Mutational analysis of a nanobody modelled against a Chloroflexota thioredoxin

The target was a thioredoxin from an unclassified member of the Chloroflexota, possibly one domain of a longer protein, with the sequence: MRGPIQVTERTFEREVLQPAVPVLVDFWASWCPSCRALAPALDEVSREEADRLKVVKIDVDRDPVLADRYGVDGLPTLILFQHGREVGRVVGALPKHALLAHFGKHLIPVSAA

The starting binder was a nanobody (VHH), with the sequence: QVQLQESGGGLVQAGGSLRLSCTVSGRISSTKALGWFRQAAGKGREFVAAMLWASGSTYHTDSVKGRFTISKDSAKNTMYLQMNSLKPEDTAVYYCAHQPSVRNPSIEEYYVNWGQGTQVTVSS

Predicted structure:
């Protein structure tokens, strides 16, 4: 299973805007304690929801232009993209349950049963 | 353009306190973070403390942690540095600086506008 993909300005269109599945973007920084607290929950979501959701990370120190473009004023900022458009966002660390509750309405339902 | 004006520096005895102010003017909406740096005579400029403006999140270098507190008054567009338990090694010119992007607040090169500085002198 793969964890969240690191994305830069060079790969943003391909990794975030073009996918058919929803893409959850984590704008983060290594100096941000809340970002570190969020990371395990994102890793779990990325593994467990891999067929329905793509999770990526953007380091604001590496890509301040992307952070500015999407109005990132605090960290972490989570933005859900669907069909190349922003459909939701949250600022701050959330436990896994809260992430799934907040963004889950945008995910493709799993019809296993 | 953002302009920064520091005030509150001066001479104080060891163990004393000072409060520095940094007032922001001009295009205030471009402010993502404000920081305090200091430069002692003959040394490079070093990070002291910073605040992400919107969230109020604060960051301090280890040597001032517990002694210095950074705060803001949003109505006055002013950041403060409360400096308690001052030591002679805190003697420096203190600079306020401005970041227009959310980036590592301890990295001097990420700040694009700087105040002219205010002298803090701590005597024994």
């Amino acid at each position: 299973m793969r964890g969240p993909i690191q994305v830069t300005e060079r790969t943003f269109e391909r990794e975030v805007l073009q996918p058919a599945v929803p893409v959850l973007v984590d704008f983060w920084a290594s100096w941000c304690p809340s970002c570190r607290a969020l990371a395990p929950a994102l890793d779990e979501v990325s593994r467990e929801e891999a067929d329905r959701l793509k999770v990526v990370k953007i380091d604001v120190d590496r890509d301040p232009v992307l952070a500015d473009r999407y109005g990132v004023d605090g960290l972490p900022t989570l933005i859900l993209f669907q069909h190349g458009r922003e459909v939701g966002r949250v600022v701050g660390a959330l436990p896994k349950h809260a992430l799934l509750a907040h963004f889950g309405k945008h995910l493709i339902p799993v019809s296993a049963a | 353009q953002v302009q920064l004006q520091e005030s509150g520096g001066g001479l104080v005895q060891a163990g004393g306190s000072l409060r520095l102010s940094c007032t922001v003017s001009g295009r205030i909406s471009s402010t993502k973070a404000l920081g305090w740096f200091r430069q002692a005579a003959g040394k490079g400029r070093e990070f002291v403390a910073a605040m992400l403006w919107a969230s109020g999140s604060t960051y301090h270098t280890d040597s001032v942690k517990g002694r210095f507190t950074i705060s803001k008054d949003s109505a006055k567009n002013t950041m403060y540095l409360q400096m308690n338990s001052l030591k002679p090694e805190d003697t420096a010119v203190y600079y306020c600086a401005h970041q227009p992007s959310v980036r590592n607040p301890s990295i001097e090169e990420y700040y694009v506008n700087w105040g002219q500085g205010t002298q803090v002198t701590v005597s024994s």

Residues are numbered sequentially along each chain, not by an antibody scheme. All structures and all changes in binding described here were computed, and none was checked by experiment.

The site on the target comprised the loop residues W31, V60, D61, V72, D73, G74 and L75 and the helical residues P33, P64, V65 and D68, a mixture of nonpolar surface and acidic side chains. In the starting model, the binder's CDR3 supplied most of the contacts. Its V102 lay against target W31, D73 and L75, while N104 and P105 also rested on W31. Binder N104 made a backbone hydrogen bond to target D61, S101 was hydrogen-bonded to target D68, and R103 lay on target P64. From CDR2, Y59 met target W31 and A54 met target D73, which also formed a salt bridge with K32 of CDR1. Each design was compared with the template, meaning the best design up to that point, beginning with the starting nanobody.

1. The paired mutations K32→R in CDR1 and L52→Y in CDR2 were predicted to be strongly damaging. In the template, binder K32 had lain against target D73 and paired with its charge, whereas L52 had made no consistent contact. The mutant could not be placed reliably on the target, so its contacts are unknown. Arginine keeps the positive charge but ends in a broader group, and tyrosine is bulkier than leucine. Either might have disturbed the fit, and their effects could not be separated.

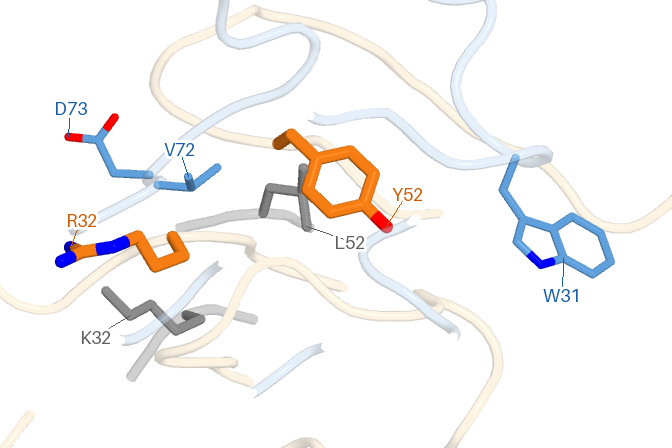
Binder mutations K32→R and L52→Y near target W31, V72 and D73, with old side chains in gray, new ones in orange and target residues in blue. These views use one predicted model apiece and draw its polar contacts as dashes; only those that persist from model to model count as bonds in the text.

2. Combining L52→Y with S101→G in CDR3 also gave a prediction of severe damage. Binder Y52 reached target W31 and G74, contacts that the leucine had not held. G101, however, lost the serine's hydrogen bond to target D68 and only grazed that residue. The missing bond, a more flexible CDR3 or crowding by the tyrosine could each have contributed. Whatever the cause, the added aromatic contact did not make up for it.

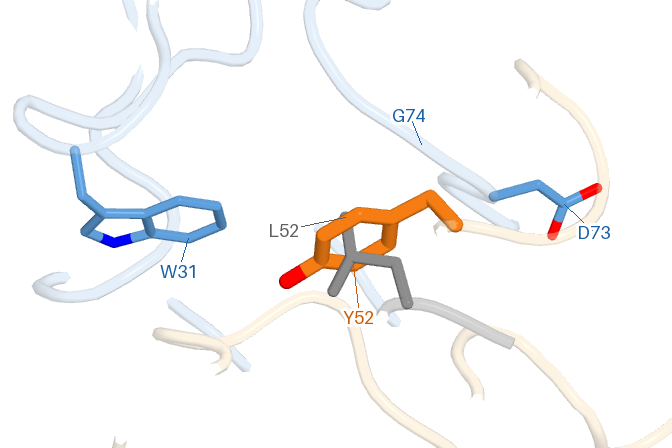
Binder mutation L52→Y with target W31, D73 and G74.

3. V102→I, in CDR3, was predicted to be advantageous. The isoleucine touched the same target residues as the valine, namely W31, D73 and L75. It retains the branched, nonpolar shape of valine and adds one carbon, so it probably filled the space between the target's tryptophan and the neighbouring loop more completely. This design became the template, and I102 was carried forward.

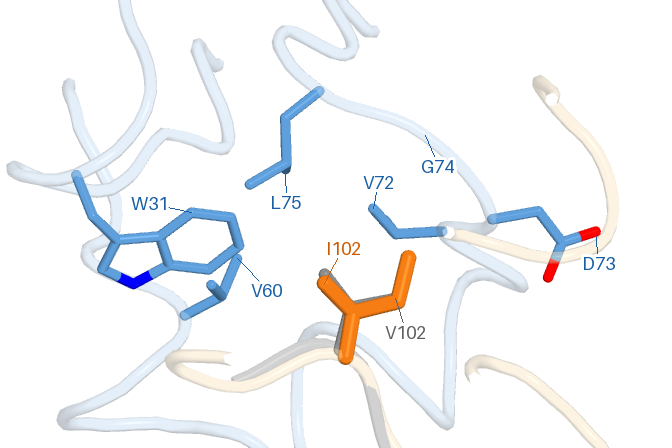
Binder mutation V102→I among target W31, V60 and V72 to L75.

4. The CDR2 mutation S55→G was predicted to be damaging. Binder S55 had brushed target D73 and G74, and the glycine kept only a faint contact with D73. So small a loss does not fully explain the result. Glycine also gives the backbone more freedom, which may have loosened a loop that faced the target.

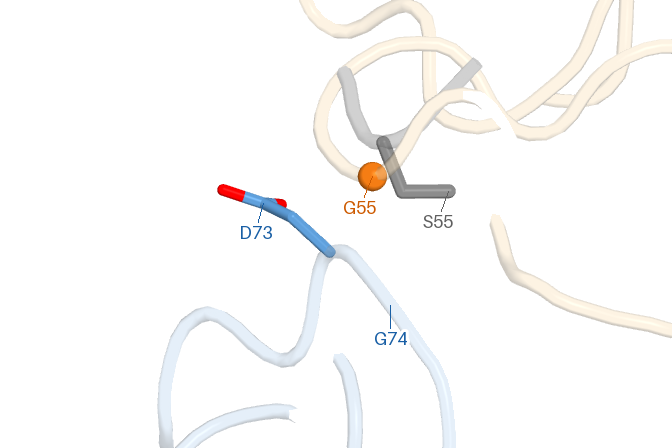
Binder mutation S55→G beside target D73 and G74.

5. For N104→F in CDR3, the predicted effect was highly damaging. The binder's asparagine had rested on target W31 and made a backbone hydrogen bond to target D61, but no dependable binding arrangement emerged with phenylalanine. An aromatic ring might seem a natural partner for tryptophan. Here it replaced a compact, polar side chain next to an acidic residue, and may have been too large or too nonpolar for the position.

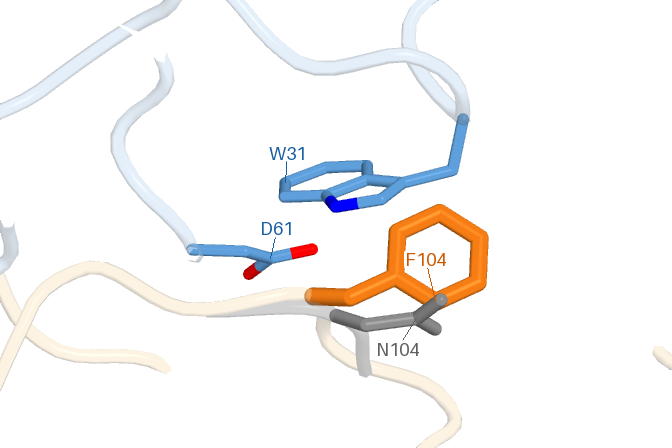
Binder mutation N104→F with target W31 and D61, the variant being overlaid on the template's pose.

6. Y110→D, further along CDR3, was predicted to do serious damage. Binder Y110 had only a marginal contact with target D61, and the aspartate had no persistent contact at all, so direct interactions account for little of the effect. A new negative charge could have been repelled by this acidic site. The tyrosine ring may also have supported the fold of CDR3 from within the nanobody.

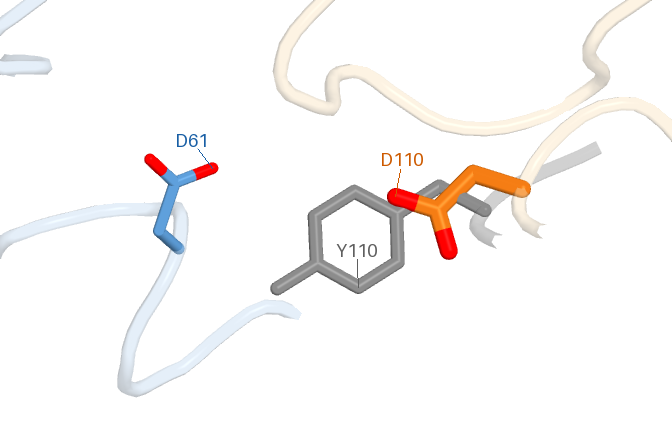
Binder mutation Y110→D and target D61.

7. N104→W was predicted to be strongly damaging. As with phenylalanine, the position of the binder became uncertain, and nothing could be said about whether the asparagine's contacts with target W31 and D61 survived. Tryptophan has a ring NH that can donate a hydrogen bond, but it is larger still. The result was consistent with this part of CDR3 having little room for bulk.

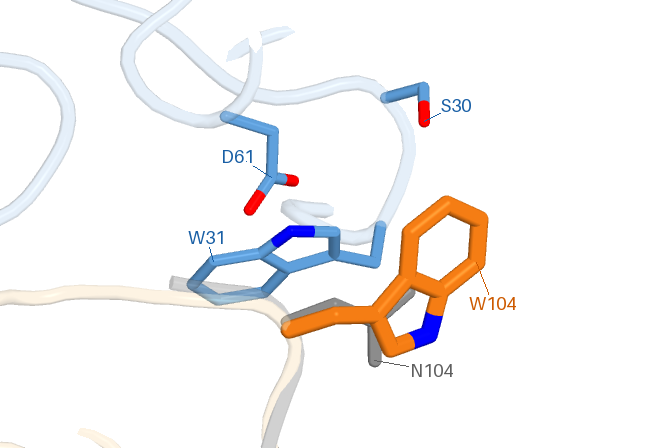
Binder mutation N104→W near target S30, W31 and D61.

8. Together, the adjacent CDR3 mutations S101→G and I102→A were predicted to be very damaging. They removed the hydroxyl that had bonded to target D68 and most of the side chain that had lain against target W31, D73 and L75. The modelling yielded no trustworthy complex. A simultaneous loss of polar anchoring and nonpolar bulk is a plausible explanation, although the share due to each mutation is unknown.

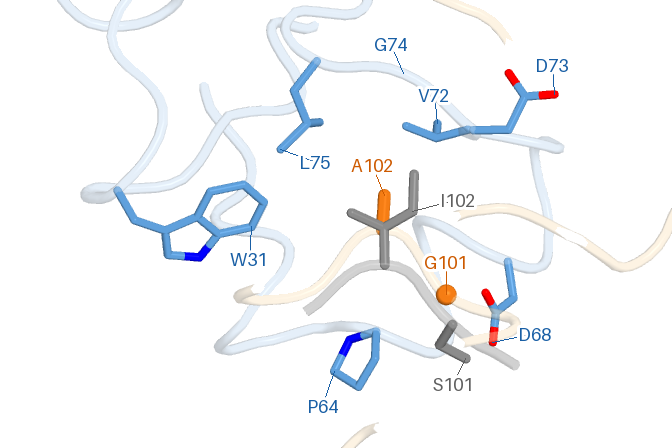
Binder mutations S101→G and I102→A with target W31, P64, D68 and V72 to L75.

9. L52→G, in CDR2, was damaging according to the prediction. In this template the binder's leucine just reached target G74, and the glycine made no lasting contact. The interaction lost was minor, which suggests that L52 served mainly to support the surrounding binder loops. Such a role would also fit the two designs containing Y52, though each of those carried a second mutation.

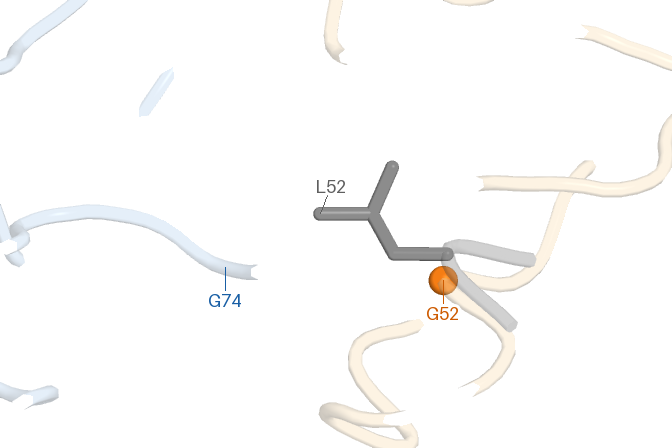
Binder mutation L52→G next to target G74.

10. The conservative CDR2 mutation Y59→F was predicted to be damaging. Both rings lay against target W31, so the contacts did not reveal the cause. The side chains differ only in the tyrosine hydroxyl, which may have interacted with water or helped to orient the ring. Preserving the aromatic contact alone was not enough to match the template.

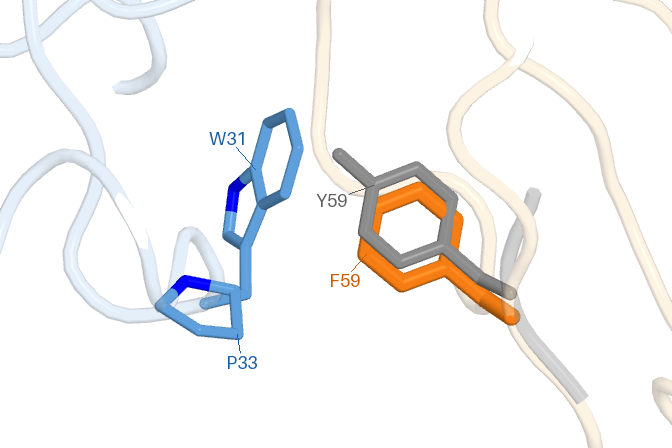
Binder mutation Y59→F with target W31 and P33.

11. An advantageous effect was predicted for A33→V in CDR1. Neither the alanine nor the valine was in regular contact with the target, so any benefit was presumably indirect. The larger, branched side chain may have improved packing within the nanobody, or steadied the adjacent binder residue K32, which paired with target D73. The design became the new template, carrying both V33 and I102.

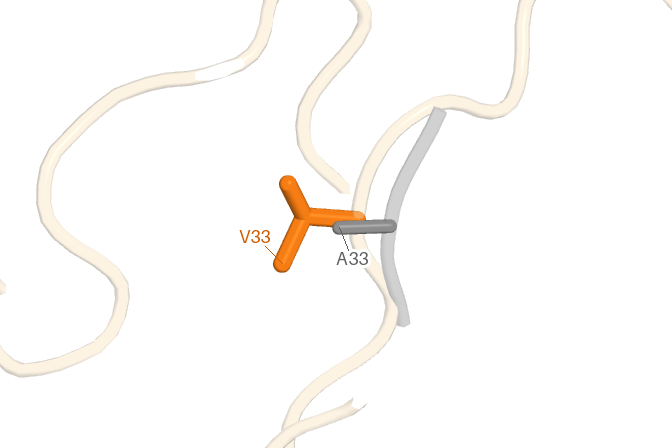
Binder mutation A33→V, with no target residue near enough to be drawn.

12. N104→Y was predicted to be severely damaging. Nevertheless, the binder's tyrosine still lay on target W31 and retained the backbone hydrogen bond to target D61, so no lost contact explained the outcome. A backbone bond can persist even when the side chain is poorly accommodated. With phenylalanine, tryptophan and tyrosine all faring badly, the simplest inference was that the compact asparagine suited this stretch of CDR3 better than a large ring.

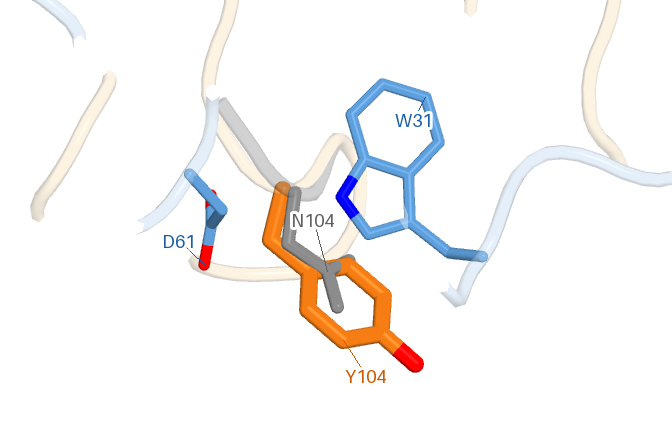
Binder mutation N104→Y against target W31 and D61.

13. S55→Y in CDR2 was predicted to be tolerated, leaving binding essentially unchanged. Where the binder's serine had only skimmed target D73 and G74, the tyrosine lay against both and extended to target V91. The added contact may have been offset by the cost of fixing a large side chain in place. Position 55 thus appeared to have room for bulk without profiting from it, and the template kept its serine.

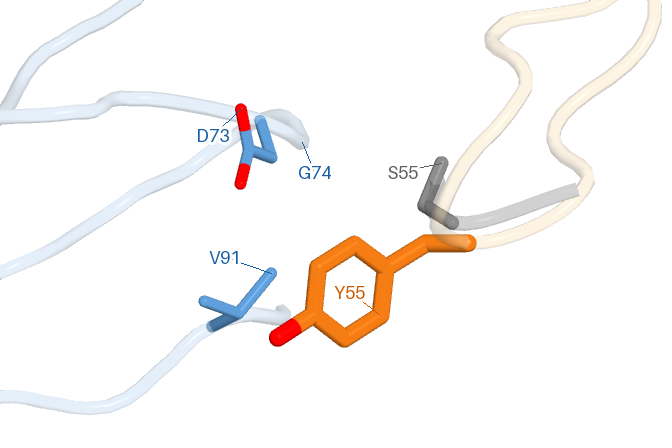
Binder mutation S55→Y with target D73, G74 and V91.

14. The prediction for S101→D, in CDR3, was strongly damaging. The binder lost its hydrogen bond to target D68, and the aspartate lay against target P64 instead. A serine hydroxyl can donate a hydrogen bond to a carboxylate, whereas an ionised aspartate cannot and carries the same charge. Repulsion from D68, together with the placement of a charge against the nonpolar proline ring, was the likely explanation.

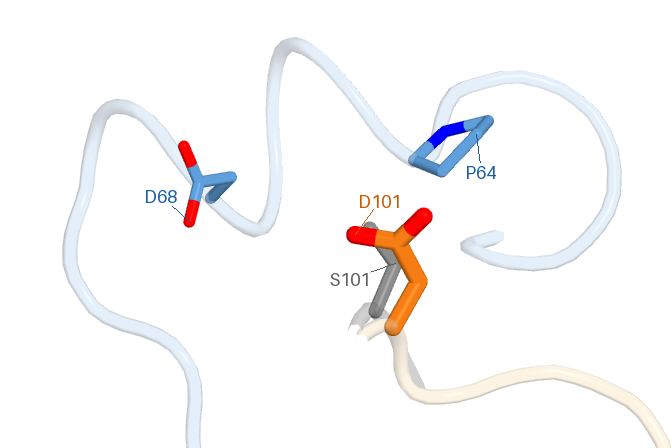
Binder mutation S101→D near target P64 and D68.

15. I102→F in CDR3 was predicted to be highly damaging. The binder's isoleucine had sat against target W31, D73 and L75, but the phenylalanine design could not be positioned with any certainty. Since the step from valine to isoleucine had been favourable, this space seemed to accept a little more volume but not a wide, rigid ring. Shape appeared to matter as well as hydrophobicity.

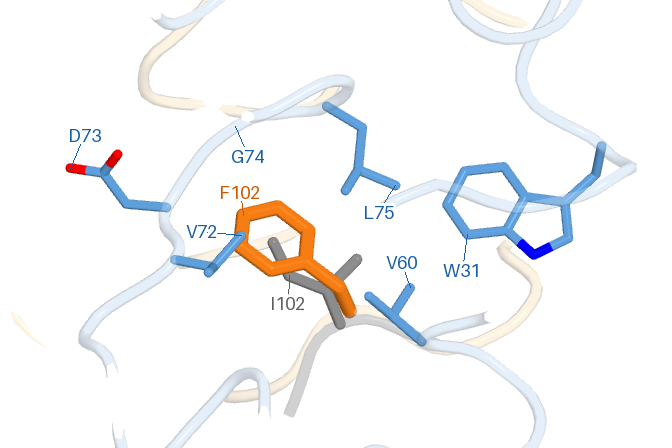
Binder mutation I102→F among target W31, V60 and V72 to L75.

16. The CDR2 mutation A54→K was tolerated, with no appreciable change in predicted binding. The lysine kept the alanine's contact with target D73 and added a salt bridge to it. That aspartate already had a partner in binder K32, and a second ion pair may have gained too little to repay the loss of water and side-chain freedom. The mutation was not carried forward.

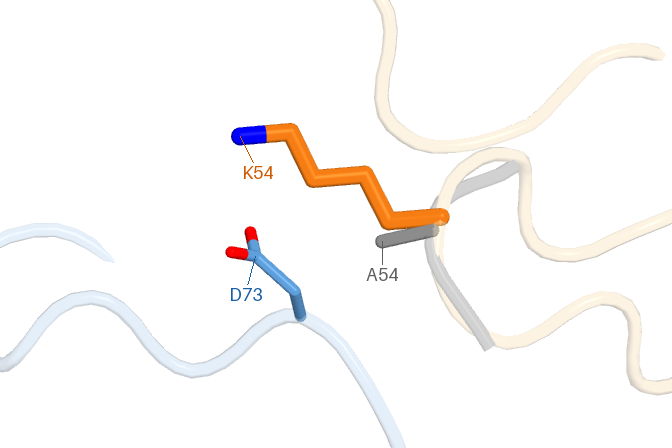
Binder mutation A54→K beside target D73.

17. A54→I in CDR2 and S101→L in CDR3 were jointly predicted to be advantageous. Binder I54 lay on target D73, as the alanine had, while L101 exchanged the serine's hydrogen bond for close contact with target P64 and D68. Elsewhere, binder K32 gained a salt bridge to target D68, I102 lost contact with target L75, and R103 lost a hydrogen bond that it had made in the template to the backbone of target D61. Leucine may have suited the proline surface better than aspartate had, with K32 taking over as the polar partner of D68. Neither mutation was tested alone, so the gain belongs to the pair, and both were retained.

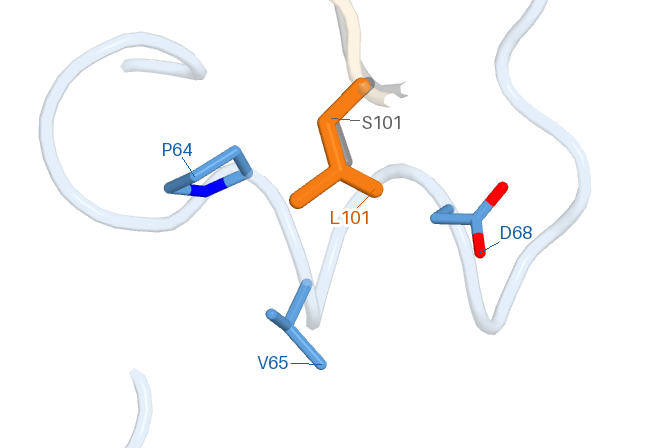
Binder mutation S101→L with target P64, V65 and D68.

Design 17 was the best overall, combining A33→V, A54→I, S101→L and V102→I. Its interface was modelled with confidence, and its predicted binding was much better than that of the starting nanobody. Its sequence was: QVQLQESGGGLVQAGGSLRLSCTVSGRISSTKVLGWFRQAAGKGREFVAAMLWISGSTYHTDSVKGRFTISKDSAKNTMYLQMNSLKPEDTAVYYCAHQPLIRNPSIEEYYVNWGQGTQVTVSS

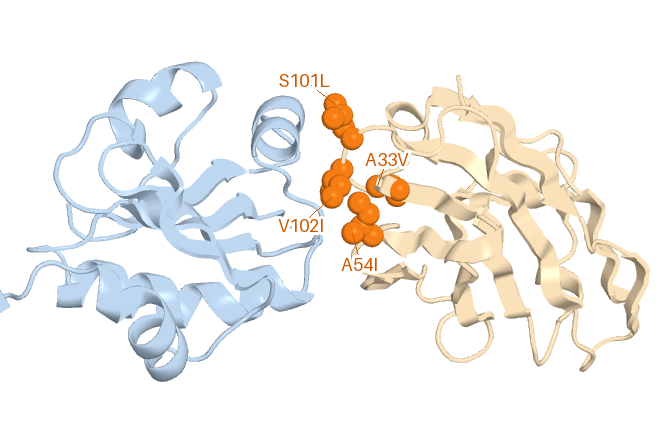
The whole final complex, with the target in pale blue, the binder in pale orange and side chains that differ from the start as orange spheres.

Taken together, the predictions favour a binder that surrounds target W31 with closely fitting side chains. That meant tyrosine in preference to phenylalanine at binder position 59, a medium-sized branched aliphatic residue at 102, best of all isoleucine, and the compact N104, whose backbone bonded to target D61. Binder P105 on target W31 and R103 on target P64 completed the surface, although neither was varied. On the acidic side, the favoured arrangement had binder K32 bridging target D68 and D73, with nonpolar I54 and L101, as a pair, lying against target D73, P64 and D68. Behind and beside these contacts, the predictions favour valine at binder position 33 and the retention of L52, S55 and Y110. They argue against aromatic rings at 102 and 104, aspartate at 101 and 110, and glycine at 52 and 55. A further salt bridge from 54 or a larger contact from 55 brought no predicted gain, so this target appears to reward fit and support of the binding loops more than additional contacts.